# Changing a helical minibinder against a DUF5680 protein

The target is a DUF5680 domain-containing protein, possibly just one domain of it.

Target sequence: MDKKIIDFLIKAKQKTYAGKGAETASSRKKSHDLAYCENNFMYYDTYLGGEKFAGEEALWIADKPYWAMNYIGRVTGENFSGDFLREALLNVPFEKPFRGPEKYKNGSYEYTCSINGNFDWFQGKEIINFCGKSVYECYFHDGLIN

Starting binder, 68 residues: GLEDLSKAELEALMAQVQAQIQAADAAIKRLKATGDDSPEVKARIEELDKREVALSNEYFQYWVVRLQ

The target site spans helical residues Lys11 and Lys15, strand residues 35–38, 42–44 and 60, and loop residues 22–24, 39 and 63. All structures and binding outcomes here come from computation, with nothing measured. Each round alters the best binder so far, called the incumbent.

## Round 1: W63R

Binder Trp63, in helix 2, becomes arginine. The starting design has no reliable pose, so the tryptophan's partners are unknown. With the incumbent as the baseline, W63R lowers predicted affinity. The variant cannot be placed reliably either, leaving no contacts to explain the drop.

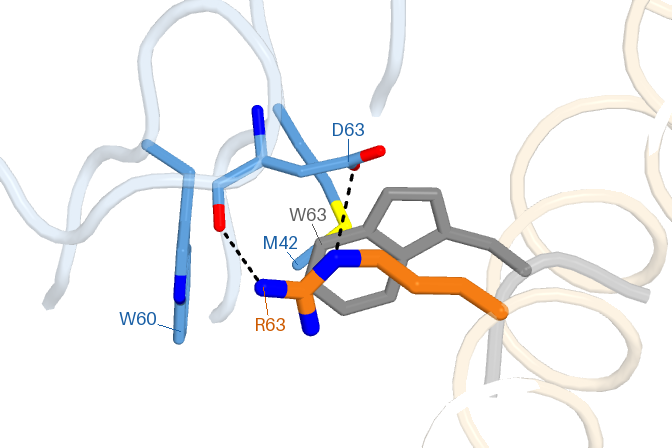
W63R near target Met42, Trp60 and Asp63, with the old side chain gray, the new one orange and target residues blue. Dashes in these pictures mark polar contacts in a single prediction; the text follows the consensus of the predictions, so the two can differ.

## Round 2: N57H

Binder Asn57, also in helix 2 and without assignable contacts, becomes histidine. Our model estimates that N57H boosts binding, and it is kept. A pose emerges with His57 against target Ala22 and Thr24. The ring probably offers this loop a broader surface than the amide does.

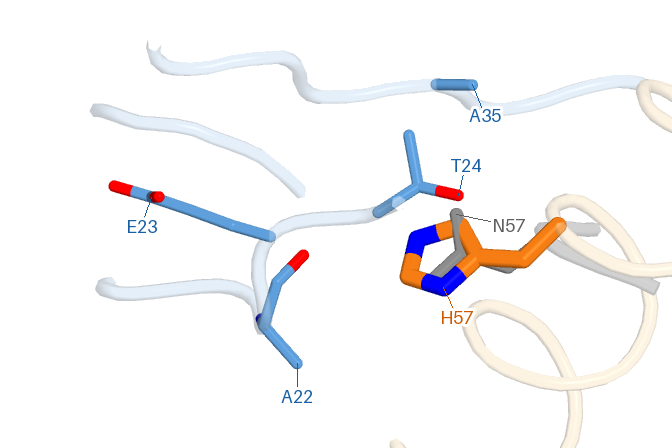
N57H beside target Ala22, Glu23, Thr24 and Ala35.

## Round 3: E52Q

Binder Glu52, in helix 2, forms a salt bridge with target Lys15 and a hydrogen bond with target Tyr36. E52Q appears beneficial to predicted binding and joins the incumbent. Gln52 hydrogen-bonds to Lys15. Losing contacts does not explain a gain, though removing a charge near target Glu38 may ease repulsion.

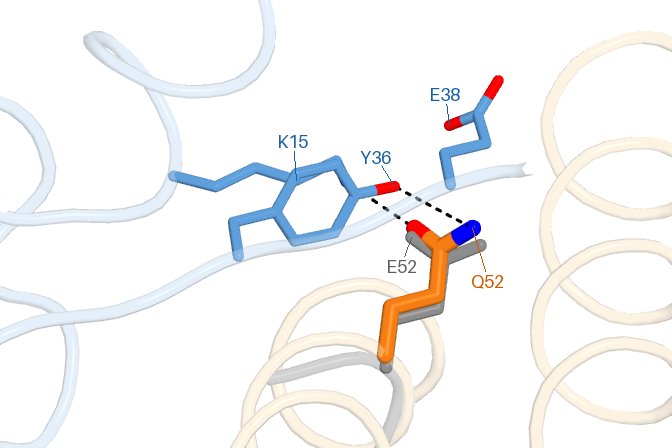
E52Q with target Lys15, Tyr36 and Glu38.

## Round 4: D49Q

One helical turn away, binder Asp49 also forms a salt bridge with target Lys15. Summary for D49Q: a predicted setback. The pose becomes uncertain, and Asp49 stays. With position 52 already neutral, the lysine may depend on this remaining charged partner.

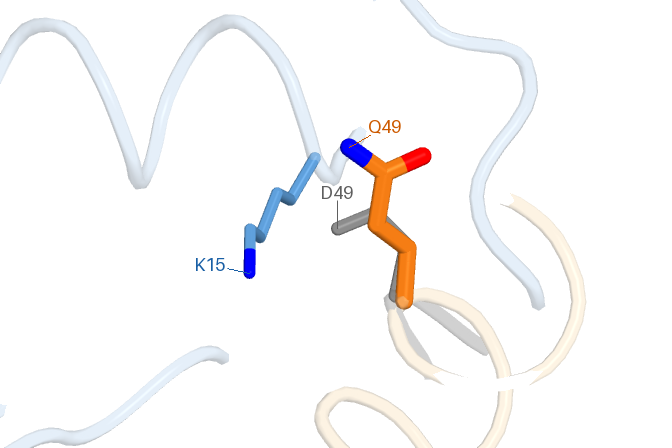
D49Q next to target Lys15.

## Round 5: S56L

Binder Ser56, in helix 2, rests against target Tyr36 and hydrogen-bonds to the backbone of target Cys37. As long as S56L is included, the binder is expected to underperform the incumbent by a wide margin. No dependable pose remains. Leucine lacks the hydroxyl and is probably too bulky this close to the strand.

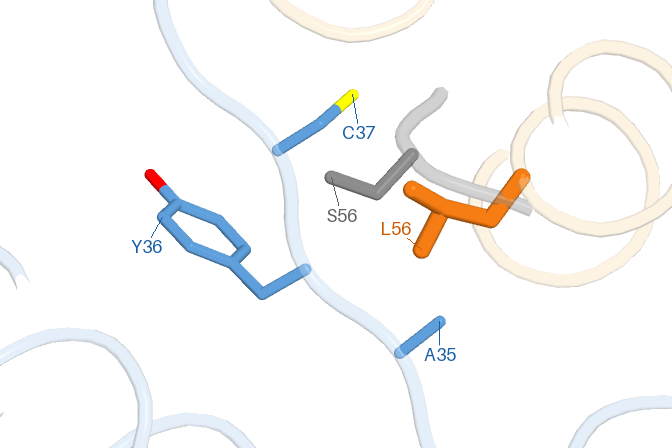
S56L facing target Ala35, Tyr36 and Cys37.

## Round 6: Q18N

Binder Gln18, in helix 1, touches target Asn39 and hydrogen-bonds to its backbone. Against the incumbent, Q18N raises predicted affinity and is carried forward. Asn18 keeps the backbone bond and also bonds to the Asn39 side chain. One methylene shorter, it seems to hold its amide at a better distance.

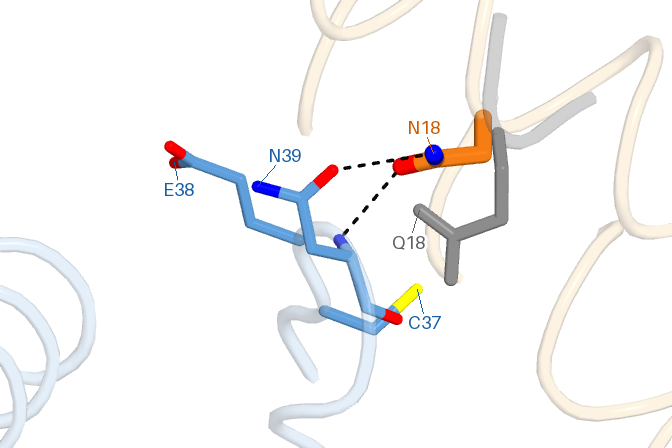
Q18N alongside target Cys37, Glu38 and Asn39.

## Round 7: N18Q and H57N

Both positions return to their starting residues. Binder Asn18 hydrogen-bonds to target Asn39, while binder His57 contacts target Ala22 and Thr24 and bonds to the Ala22 backbone. Our model estimates that the pair sharply diminishes binding, so neither is kept.

Gln18 loses the side-chain bond, and Asn57 touches only Thr24. A new contact between binder Phe60 and target Ala35 does not compensate. The result agrees with rounds 2 and 6, though each reversal's share is unknown.

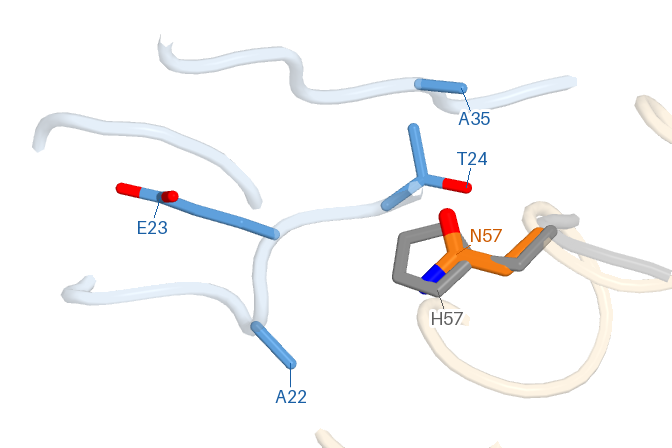
H57N near target Ala22, Glu23, Thr24 and Ala35.

## Round 8: D25Y, S56W and H57K

Binder Asp25, in helix 1, forms a salt bridge with target Lys11 and lies near the like-charged target Glu38. Binder Ser56 meets target Tyr36 and Cys37, and binder His57 meets target Ala22 and Thr24. The trio appears strongly detrimental to predicted binding and is dropped. The variant has no trustworthy pose. Crowding at 56 would fit round 5, but the lost acid or histidine could also be responsible.

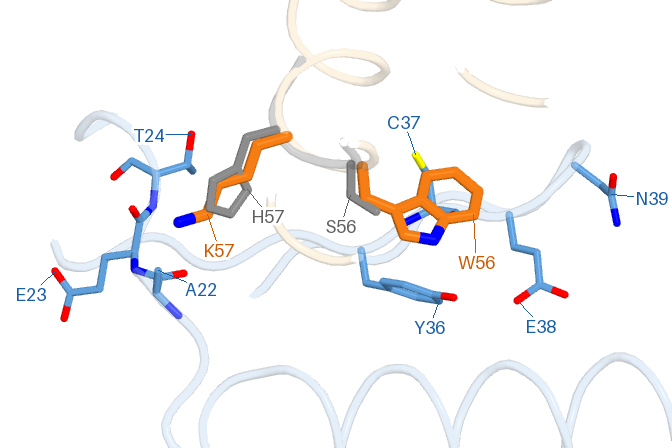
S56W and H57K, laid onto the earlier design's pose, with target Ala22, Thr24, Tyr36 and Cys37.

## Round 9: N18E

Binder Asn18 bonds to both the backbone and side chain of target Asn39. Summary for N18E: a setback in predicted binding, so asparagine stays. Like glutamine, Glu18 touches Asn39 and bonds only to its backbone. The extra length is the likely shared problem, and a charge near target Glu38 may add to it.

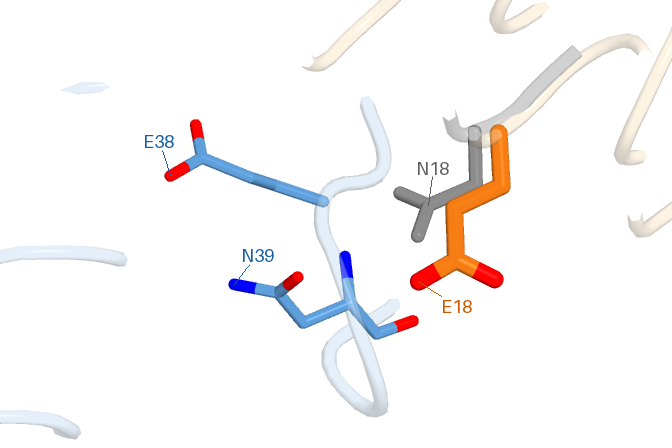
N18E beside target Glu38 and Asn39.

## Round 10: Q52L, F60Y and W63R

Along binder helix 2, Gln52 hydrogen-bonds to target Lys15, Phe60 lies against target Met42 and Tyr44, and Trp63 contacts target Trp60 and bonds to target Asp63. With these changes included, the binder is expected to fall far behind the incumbent. It cannot be placed with confidence. W63R is already unfavorable alone in round 1, but the other changes may contribute.

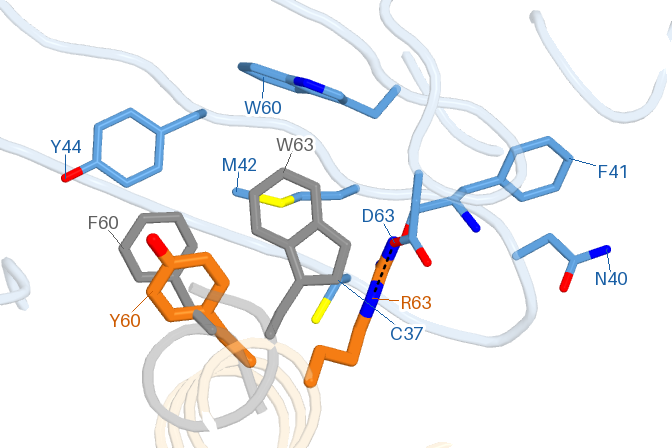
W63R and F60Y among target Met42, Tyr44, Trp60 and Asp63.

## Round 11: W63K

Binder Trp63 sets its indole against target Trp60 and hydrogen-bonds to target Asp63. Relative to the incumbent, W63K greatly lowers predicted affinity and is discarded. Lys63 gains a salt bridge with Asp63 and touches target Met42, but leaves Trp60. Binder His57 also loses its bond to the target Ala22 backbone. Together with the arginine result, this suggests that charge pairing cannot replace the aromatic contact.

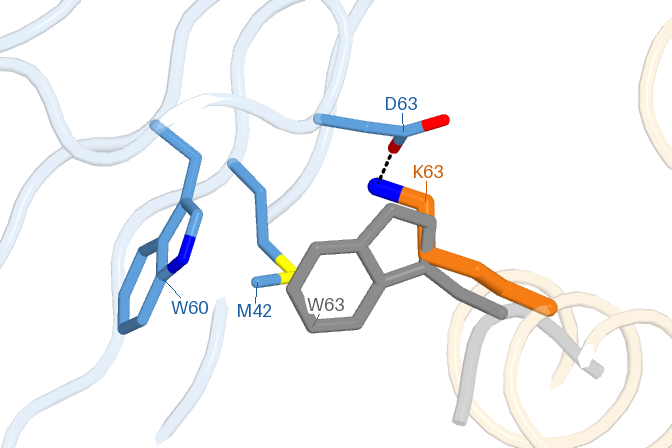
W63K with target Met42, Trp60 and Asp63.

## Round 12: F60P

Binder Phe60 covers target Met42 and Tyr44. Our model estimates that F60P severely diminishes binding, so phenylalanine stays. The pose is no longer well defined. Proline removes the aromatic ring and lacks the backbone NH a helix needs, so it probably harms both the contact and helix 2 itself.

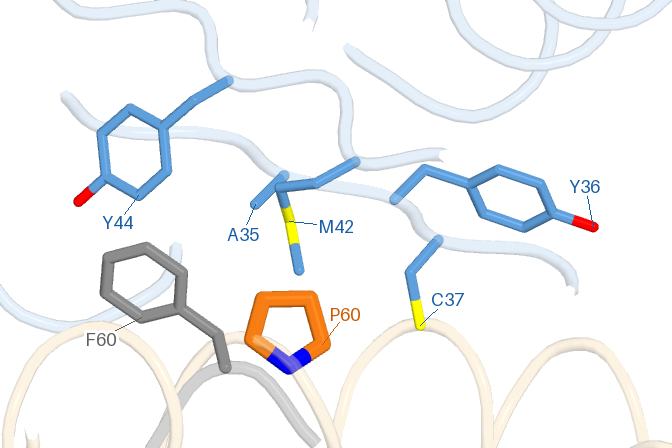
F60P opposite target Cys37, Met42 and Tyr44.

## Round 13: S56L and F60Y

Binder Ser56 sits against target Tyr36 and the Cys37 backbone, and binder Phe60 against target Met42 and Tyr44. The pair appears highly detrimental to computed binding and is set aside. No reliable pose is found. S56L alone causes a large predicted loss, so this says little about tyrosine at 60.

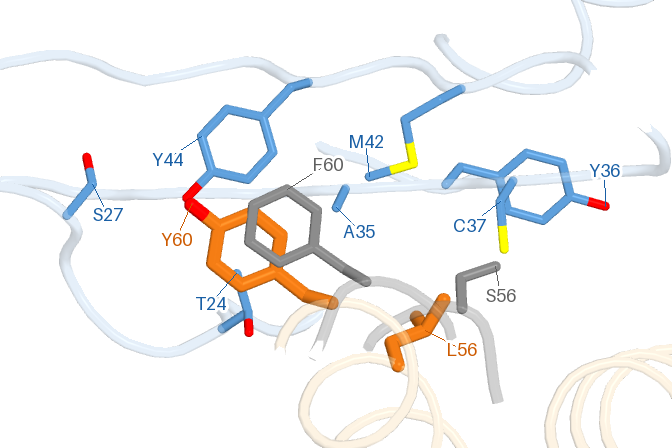
S56L and F60Y near target Tyr36, Cys37, Met42 and Tyr44.

## Round 14: Q22L and D25E

In binder helix 1, Gln22 hydrogen-bonds to target Asn39, and Asp25 pairs with target Lys11 near target Glu38. Summary for Q22L with D25E: a predicted improvement, and both enter the incumbent.

Leu22 trades the hydrogen bond for close contact with Glu38 and Asn39. Glu25 lies along Lys11 and forms salt bridges with both it and target Lys15. Longer reach at 25 and more buried surface at 22 are plausible reasons, but neither change is tested alone.

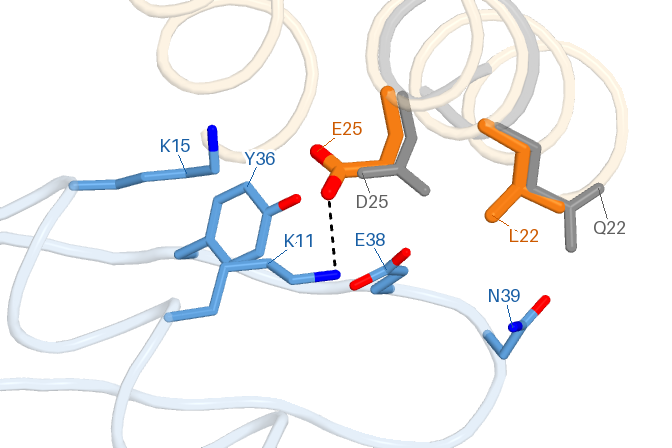
D25E and Q22L with target Lys11, Lys15, Glu38 and Asn39.

## Round 15: N18V

Binder Asn18 still holds target Asn39 through backbone and side-chain hydrogen bonds. As long as N18V is included, the binder is predicted to trail the incumbent badly. Its placement becomes uncertain. Valine's side chain cannot make even the backbone bond that glutamine and glutamate retain, which may explain the large loss.

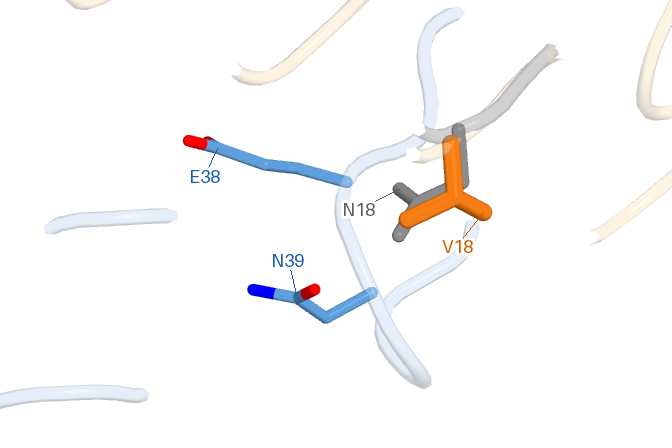
N18V, laid onto the earlier design's pose, near target Glu38 and Asn39.

## Round 16: F60W

Binder Phe60 contacts target Met42 and Tyr44. F60W keeps predicted affinity at about the incumbent's baseline and is not adopted. The larger ring retains both partners and reaches target Trp60, while binder Gln52 gains contact with target Tyr36. The patch seems to have room for an indole, although the added contacts bring no clear benefit.

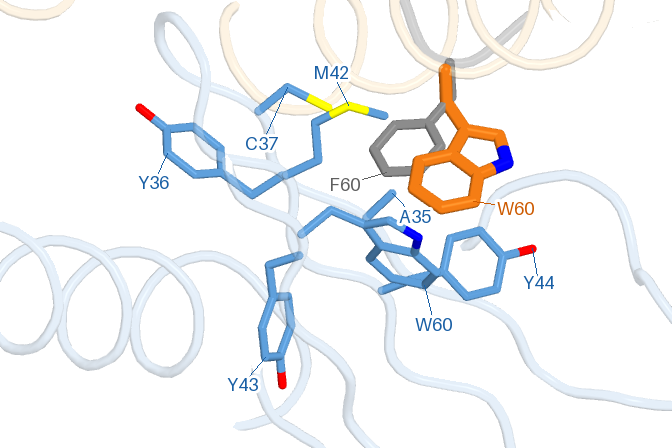
F60W against target Met42, Tyr44 and Trp60.

## Round 17: Y59I, F60W and V65A

In binder helix 2, Tyr59 touches target Cys37 and Met42, Phe60 touches target Met42 and Tyr44, and Val65 has no consistent partner on the target. Our model estimates that the combination boosts binding, and all three changes are kept.

Ile59 has the same partners as tyrosine, binder Trp60 again reaches target Trp60, and Ala65 makes no lasting contact. Binder Trp63 loses its close packing with target Asp63 but keeps the hydrogen bond. Since F60W alone is neutral, the gain presumably involves Y59I or V65A, perhaps together with it. The contacts do not settle which.

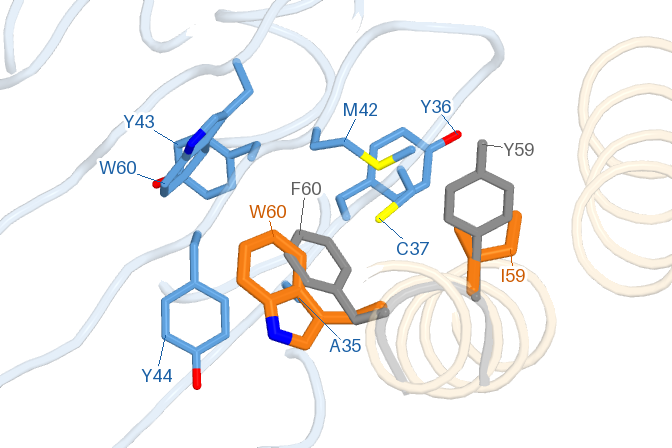
F60W and Y59I with target Cys37, Met42, Tyr44 and Trp60.

## The resulting design

The round 17 design is the best overall, with a confidently modelled interface and far better predicted binding than the start. It carries Q18N, Q22L, D25E, E52Q, N57H, Y59I, F60W and V65A.

Final sequence: GLEDLSKAELEALMAQVNAQILAAEAAIKRLKATGDDSPEVKARIEELDKRQVALSHEIWQYWVARLQ

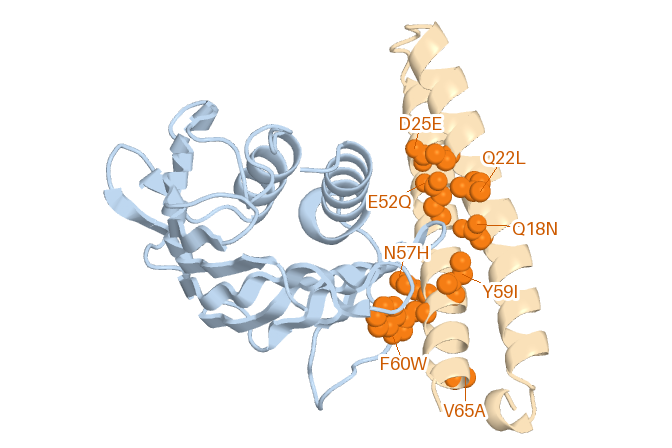
The final complex, with the target pale blue, the binder pale orange and side chains that differ from the start as orange spheres.

## What this target wants

Around target Lys11 and Lys15, the predictions favor acids at binder positions 25 and 49 and neutral glutamine at 52, with binder Val53 against Lys15. At target Asn39 they favor a short amide at binder 18, with binder Leu22 alongside. Binder 56 does best as a small serine bonded to the target Cys37 backbone, and binder 57 as a histidine against target Ala22 and Thr24.

On the patch formed by target Cys37, Met42, Tyr44 and Trp60, the favored binder has isoleucine at 59, phenylalanine or tryptophan at 60, and tryptophan at 63. Binder Arg66 adds a salt bridge to target Asp63, though its contribution is untested.

In the binder, the predictions argue against bulk at 56, longer or nonpolar side chains at 18, neutralizing 49, proline at 60, and exchanging the tryptophan at 63 for a positive charge.